# Nanobody mutations at an interface with inosine-5'-monophosphate dehydrogenase

Target, inosine-5'-monophosphate dehydrogenase from Eubacteriales (possibly a single domain): MKIRDIMHYEVVMLNPEDTVKKALDLMNEKKINGAPVVDKYRKLQGIVVKADIYRFLIEEGHYDTYPISNIMTKSVVTADIDEDIVDAAQKIIENNIEAIPILEDKKVVGLLSMENIIEHFIELNKRR

Starting nanobody: EVQLVESGGGLVQTGDSLRLSCAASGSSVSLSFVAWFRQAPGKQRELVARVIEDVPILYADFAKVRFTISRDTAKQTVYLQMSSLRPEDTAVYYCAVDQSFKKYWGQGTQVTVSS

Co-folded model of the target and the binder:
């Protein structure tokens, strides 16, 4: 089973100059825990997760007007859309991360989380 | 909420062509993220073709030469033109649309290709 066969293609993406406030508001509105940060060509710049935003905002002197480029994780583990789902899950586990951006010809086309993988296997069992 | 209804399937012979249609309805339907999938008996569902706005169209290897996905946004319809059909193309074909971070599915249309 390839990532392309199960992934959602609509993905929330952020730009490096977006504020912490915009990112958090968008994540709350869309009920998501993280988003890839991309340039105008969908090239990956980093990833921001809600937990990192909260850790940032807890510190005194940190404000939600701060650009996400300064808090995003820049060394990002990714997967290609043609990779196997089990291999993607293993990447998530081995790297102790919650989600990975999915690439197609070096462009971000999605974000795959452990929750998405679990939901897929739950759906498979309901079809039995 | 988006509702999808596939049509155009049927029984055909090897070498024939078929055009599948997927009519989308509902409030504020967007065709920015659309795909065709297929599921043969005893096999898992697989991507046939996918459109993402501002990204090149993706085709599965078996579809690259023989199938064409297209959209008519005025009619809110997604198409799959299939040519040079083979018995291994026999499957239920599903239209899918991603909107508001949900994937919506049609009921599927059966394509059967005889020798």
């Amino acid at each position: 089973m390839k990532i392309r066969d199960i992934m959602h293609y609509e993905v929330v993406m952020l730009n490096p100059e977006d504020t912490v406030k915009k990112a958090l508001d968008l994540m709350n509105e869309k009920k998501i825990n993280g988003a890839p940060v991309v340039d105008k060509y969908r090239k990956l710049q980093g990833i921001v997760v809600k937990a990192d935003i909260y850790r940032f905002l807890i510190e005194e002197g940190h404000y939600d007007t701060y650009p996400i480029s300064n808090i995003m994780t820049k060394s990002v583990v990714t997967a290609d859309i043609d990779e196997d789902i089990v291999d993607a899950a293993q990447k998530i586990i081995e790297n102790n991360i919650e989600a990975i951006p999915i690439l197609e010809d070096k462009k971000v086309v999605g974000l795959l989380s452990m929750e998405n993988i679990i939901e897929h296997f739950i759906e498979l069992n309901k079809r039995r | 909420e988006v509702q999808l209804v596939e049509s155009g399937g049927g029984l055909v012979q090897t070498g024939d062509s078929l055009r599948l249609s997927c009519a989308a309805s509902g409030s504020s339907v967007s065709l920015s993220f659309v795909a065709w999938f297929r599921q043969a008996p005893g096999k898992q569902r697989e991507l046939v073709a996918r459109v993402i706005e501002d990204v090149p169209i993706l085709y599965a290897d078996f579809a690259k030469v023989r199938f064409t996905i297209s959209r008519d946004t005025a009619k809110q319809t997604v198409y799959l033109q299939m040519s040079s059909l083979r018995p291994e193309d026999t499957a239920v074909y599903y239209c899918a649309v991603d909107q508001s971070f949900k994937k919506y599915w049609g009921q599927g249309t059966q394509v059967t290709v005889s020798s």

The site comprised a target loop spanning Met7 to Val12, helical residues including Arg4, Asp5 and Lys30, strand residues Glu104 and Val109, and nearby positions such as Arg42. Numbering is sequential along each chain and follows no antibody scheme.

All structures were modelled, and each mutation's effect on binding was computed rather than measured. Every round compared a variant with the reference, the best design up to that point.

## CDR1 and CDR3 at the target's Tyr9 loop

Round 1 changed Phe33 to Thr in CDR1, where the ring had rested against target Tyr9 and Glu10. With Thr33 in place, predicted binding stayed about level, and the reference was unchanged. Threonine kept only the Tyr9 contact, suggesting that the ring's reach to Glu10 added little.

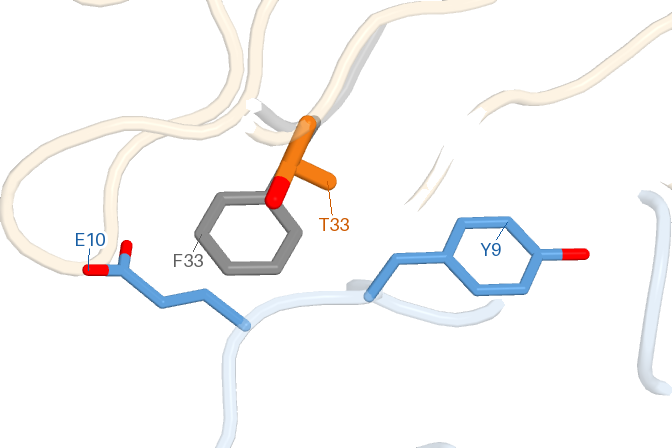
Phe33 to Thr beside target Tyr9 and Glu10, with the old side chain gray, the new one orange and target residues blue. Throughout, dashed lines are the polar contacts of just the one model drawn; the description keeps to bonds found in a majority of the models.

Round 2 changed Asp98 to Arg in CDR3. The aspartate had hydrogen-bonded to the backbone of target Tyr9. The variant was predicted to be strongly affinity-lowering and could not be placed reliably on the target. A long, positive side chain probably could not substitute for a compact hydrogen-bond acceptor so close to the backbone.

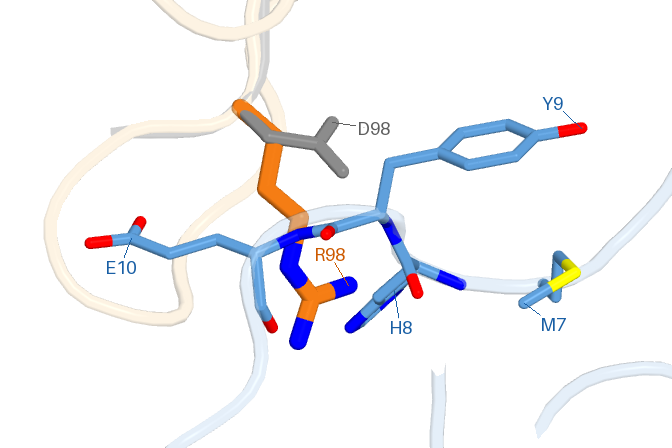
Asp98 to Arg, overlaid on the reference pose, with target Met7 through Glu10.

## CDR2 near target Glu104 and Arg42

Round 3 changed Arg50 to Lys. This CDR2 arginine had lain against target Tyr9 and formed a salt bridge with Glu104. Judged against the reference, the variant's predicted hold was far looser, and no dependable binding mode emerged. Positive charge alone appeared insufficient, perhaps because lysine lacks arginine's reach and flat guanidinium group.

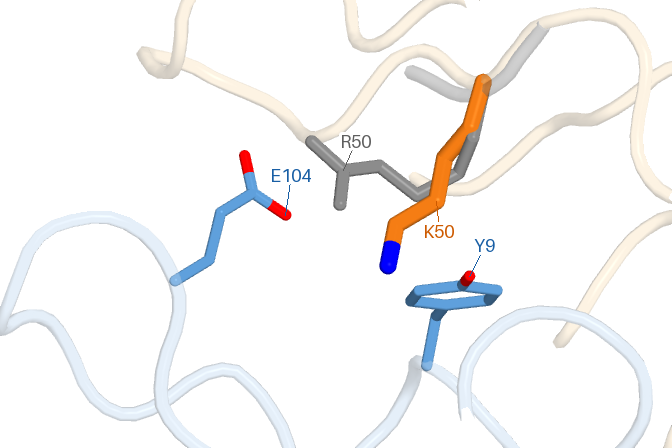
Arg50 to Lys, overlaid on the reference pose, with target Tyr9 and Glu104.

Round 4 changed Pro56 to Gln, at a CDR2 position that only grazed target Glu104. With Gln56 in place, predicted binding fell sharply and the bound orientation became uncertain. So slight a contact could not explain this, but proline's restricted backbone may have held the loop in shape.

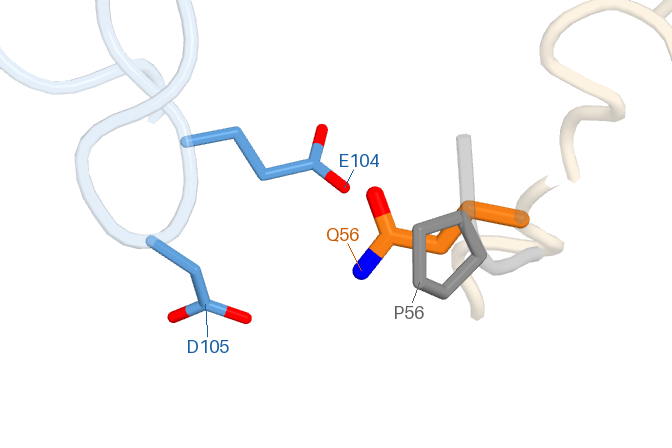
Pro56 to Gln, overlaid on the reference pose, with target Glu104 and Asp105.

Round 5 changed Arg50 to Met, again replacing the partner of target Tyr9 and Glu104. The mutation was computed to lower affinity greatly and gave no trustworthy complex. Methionine offers a long chain for packing but cannot form a salt bridge, which likely contributed to the loss.

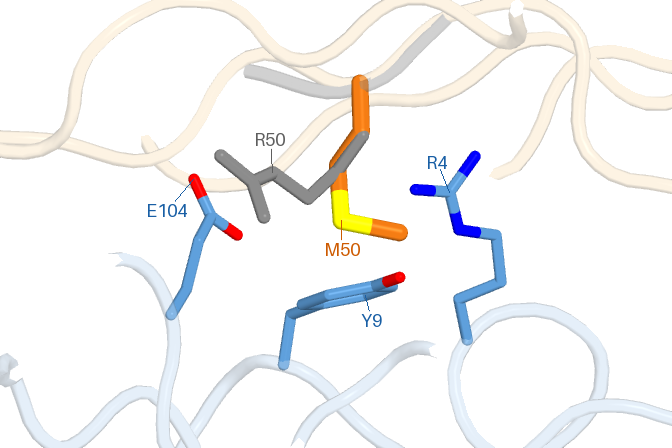
Arg50 to Met, overlaid on the reference pose, with target Arg4, Tyr9 and Glu104.

Round 6 changed Glu53 to Asp in CDR2, where the glutamate had made marginal contact with target Arg42. The variant's modelled hold was looser than that of the reference. Aspartate retained both the charge and the marginal contact, leaving no evident cause at the interface.

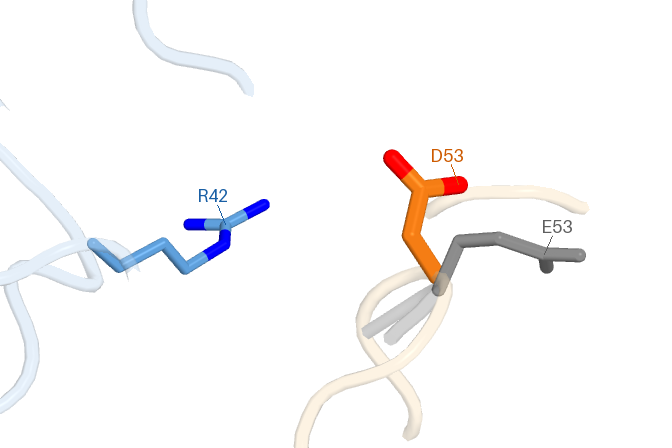
Glu53 to Asp beside target Arg42.

Round 7 changed Pro56 to Val, at the position skimming target Glu104. With Val56 in place, predicted binding dropped steeply, and the nanobody had no well-defined placement. A small hydrophobic residue thus served no better than polar glutamine, consistent with a structural role for the proline ring.

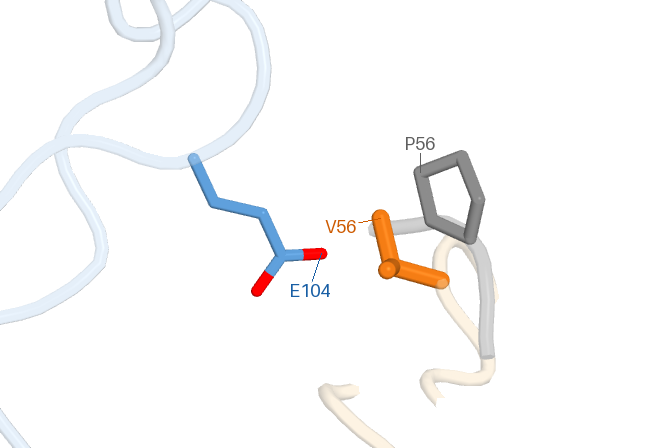
Pro56 to Val, overlaid on the reference pose, with target Glu104.

Round 8 changed Val55 to Ala in CDR2. The valine had packed against target Arg42 and Val109. The variant was predicted to be strongly affinity-lowering, with an unresolved binding mode. Trimming the branched side chain may have removed nonpolar packing that steadied this part of the loop.

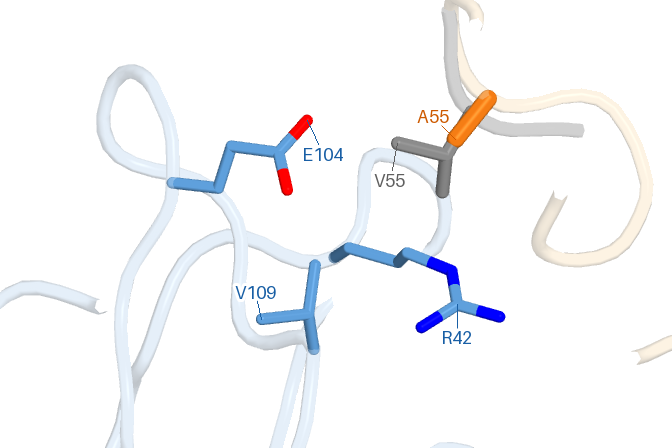
Val55 to Ala, overlaid on the reference pose, with target Arg42, Glu104 and Val109.

Round 9 changed Arg50 to Ser, at the residue linking target Tyr9 and Glu104. The predicted hold was far looser than the reference's, and no reliable complex was obtained. Serine is presumably too short to reach both partners. Together with lysine and methionine, it suggested a need for arginine's combined shape and charge.

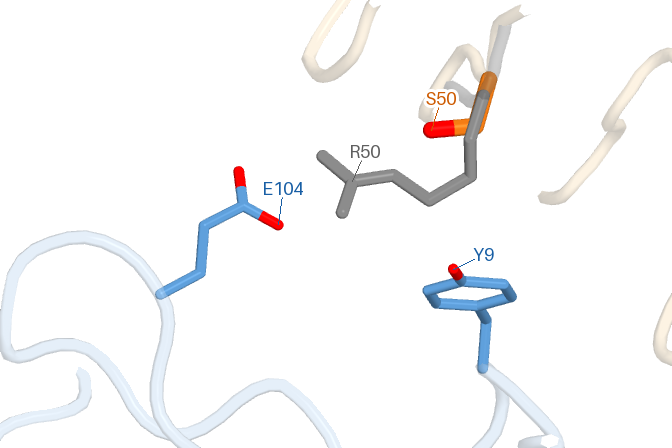
Arg50 to Ser, overlaid on the reference pose, with target Tyr9 and Glu104.

Round 10 changed Ile52 to Ala, at a CDR2 position touching target Tyr9 and Val109. With Ala52 in place, computed binding was essentially level. Alanine made no persistent target contact, but backbone hydrogen bonds appeared from binder Glu53 to target Arg42 and from binder Tyr59 to target Arg4, possibly offsetting the lost packing. The starting design remained the reference.

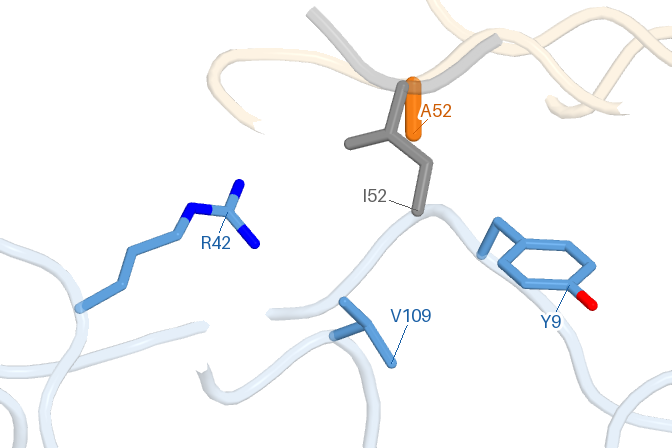
Ile52 to Ala with target Tyr9, Arg42 and Val109.

## CDR3 along target Met7 to Val12

Round 11 changed Phe101 to Leu in CDR3. The phenylalanine had packed against target Glu10, Val11, Val12 and Lys30, with a backbone hydrogen bond to Glu10. The mutation was predicted to enhance affinity, and the variant became the reference. Leucine kept the hydrogen bond and the packing on Glu10 and Val12, but no longer reached Val11 or Lys30. The smaller side chain may have fitted more comfortably, although the contacts alone did not account for the gain.

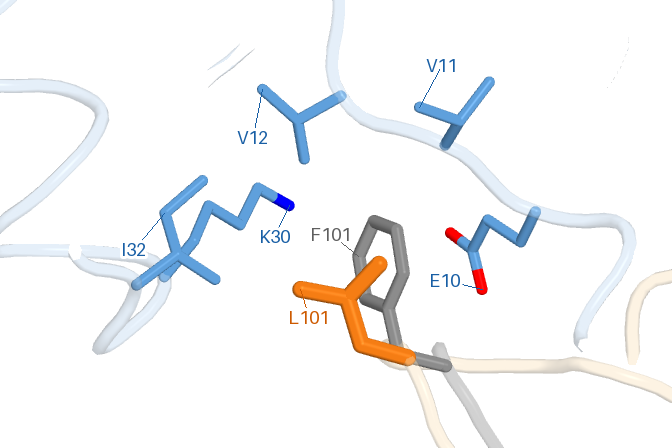
Phe101 to Leu with target Glu10, Val11, Val12, Lys30 and Ile32.

Round 12 changed Lys103 to Arg in CDR3, where lysine had hydrogen-bonded to the backbone of target Met7 and lain against His8. Judged against the Leu101 reference, the predicted hold was firmer, and Arg103 was carried forward. Arginine preserved both interactions. Elsewhere, binder Leu47 gained packing on target Tyr9, while binder Asp98 lost a hydrogen bond that it had made in the reference to the Glu10 backbone. The guanidinium group may offer better geometry toward the Met7 carbonyl, though the cause was not clear.

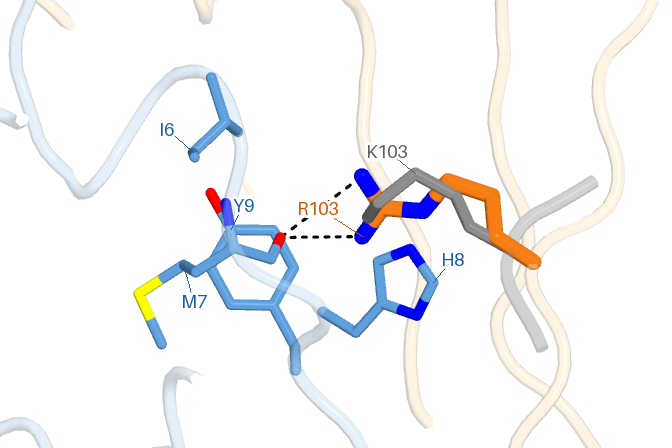
Lys103 to Arg with target Ile6, Met7, His8 and Tyr9.

## CDR2 at target Arg4

Round 13 changed Leu58 to Asn in CDR2. In the reference, this leucine rested on target Arg4. With Asn58 in place, predicted binding fell substantially. Asparagine formed hydrogen bonds with target Arg4 and Glu104 and packed against Glu104. These bonds probably did not repay the cost of displacing water from polar groups and losing leucine's nonpolar surface.

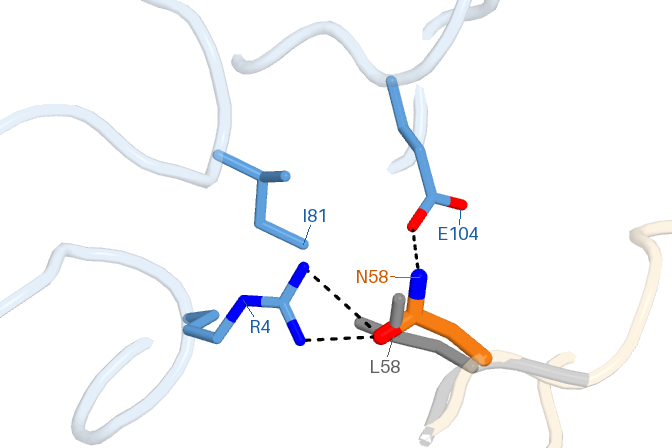
Leu58 to Asn with target Arg4, Ile81 and Glu104.

## CDR3 and CDR1 around target Tyr9

Round 14 changed Asp98 to Tyr. The aspartate had been touching target His8 and hydrogen-bonding to the Tyr9 backbone. The variant was computed to lower affinity severely and yielded no credible bound arrangement. Like arginine, tyrosine added bulk and removed the carboxylate, and either change could have been responsible.

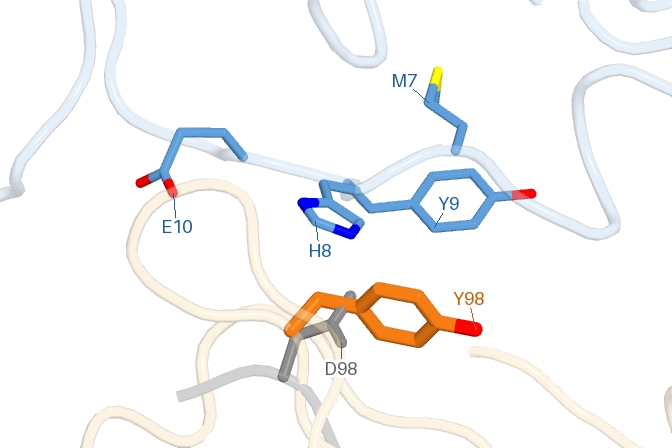
Asp98 to Tyr, overlaid on the reference pose, with target Met7 through Glu10.

Round 15 changed Phe33 to Thr, now alongside Leu101 and Arg103. The ring still contacted target Tyr9 and Glu10. The variant's predicted hold was firmer, and it became the reference. Threonine again kept only Tyr9, but this time binder Gln99 gained a backbone hydrogen bond to Glu10. Removing the ring may have let the altered CDR3 settle against the target, which would explain the difference from round 1.

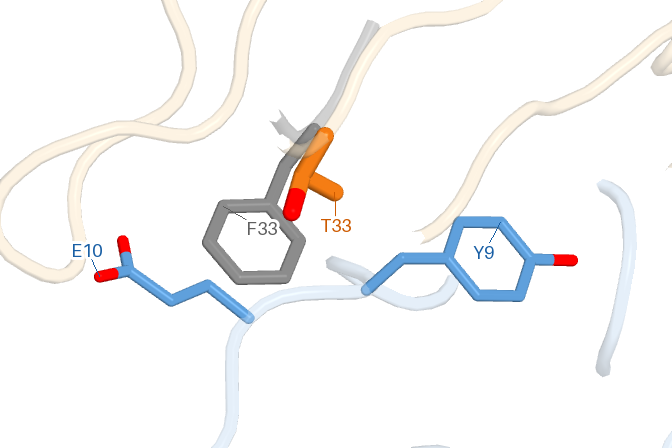
Phe33 to Thr with target Tyr9 and Glu10.

## CDR2 at target Arg42

Round 16 changed Glu53 to Asp in the Thr33 reference, where glutamate still only brushed target Arg42. With Asp53 in place, predicted binding fell sharply, and the mutation was not kept. The faint Arg42 contact persisted, and binder Asp98 regained its hydrogen bond to the target Glu10 backbone. As in round 6, the contacts did not explain the decline.

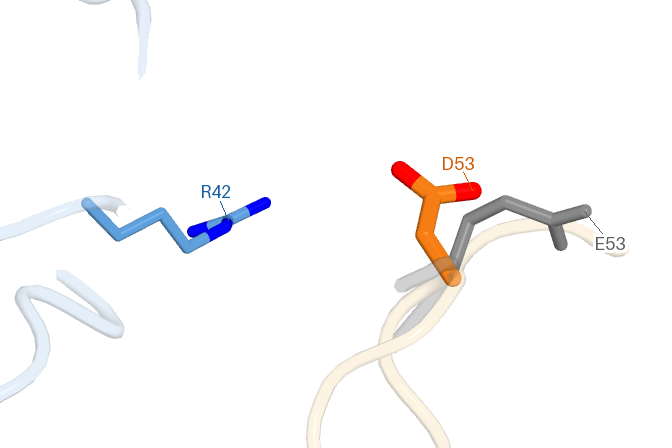
Glu53 to Asp next to target Arg42.

## The interface as a whole

The best design combined Phe33 to Thr, Phe101 to Leu and Lys103 to Arg. It was predicted to bind far better than the starting nanobody, and its interface was modelled with confidence.

Best design: EVQLVESGGGLVQTGDSLRLSCAASGSSVSLSTVAWFRQAPGKQRELVARVIEDVPILYADFAKVRFTISRDTAKQTVYLQMSSLRPEDTAVYYCAVDQSLKRYWGQGTQVTVSS

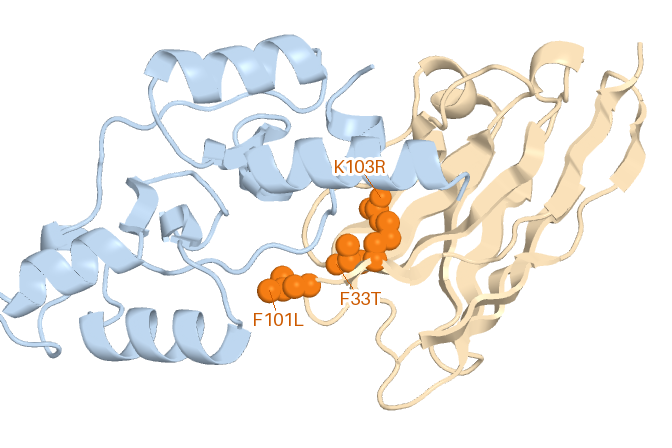
The whole complex, with the target pale blue, the binder pale orange and side chains that differ from the start as orange spheres.

The predictions favored a CDR3 that followed the target's Met7 to Val12 loop through hydrogen bonds. Binder Asp98 engaged the Tyr9 backbone, Arg103 engaged the Met7 backbone, and the main chain of residues 99 to 101 bonded to Glu10. Leucine was preferred to phenylalanine at 101, as was threonine at 33 once CDR3 had changed.

In CDR2, the predictions favored arginine at 50 to span target Tyr9 and Glu104, branched nonpolar residues at 55 and 58 against Arg42 and Arg4, proline at 56 and glutamate at 53. Position 52 tolerated alanine. Framework residues Phe37, Gln44 and Leu47 contacted the target's N-terminal segment but were not varied.

The changes to avoid, according to the models, were replacing Arg50 or Pro56, putting bulky residues at 98, shortening Val55 or Glu53, and exchanging Leu58 for a small polar residue, even one that added hydrogen bonds.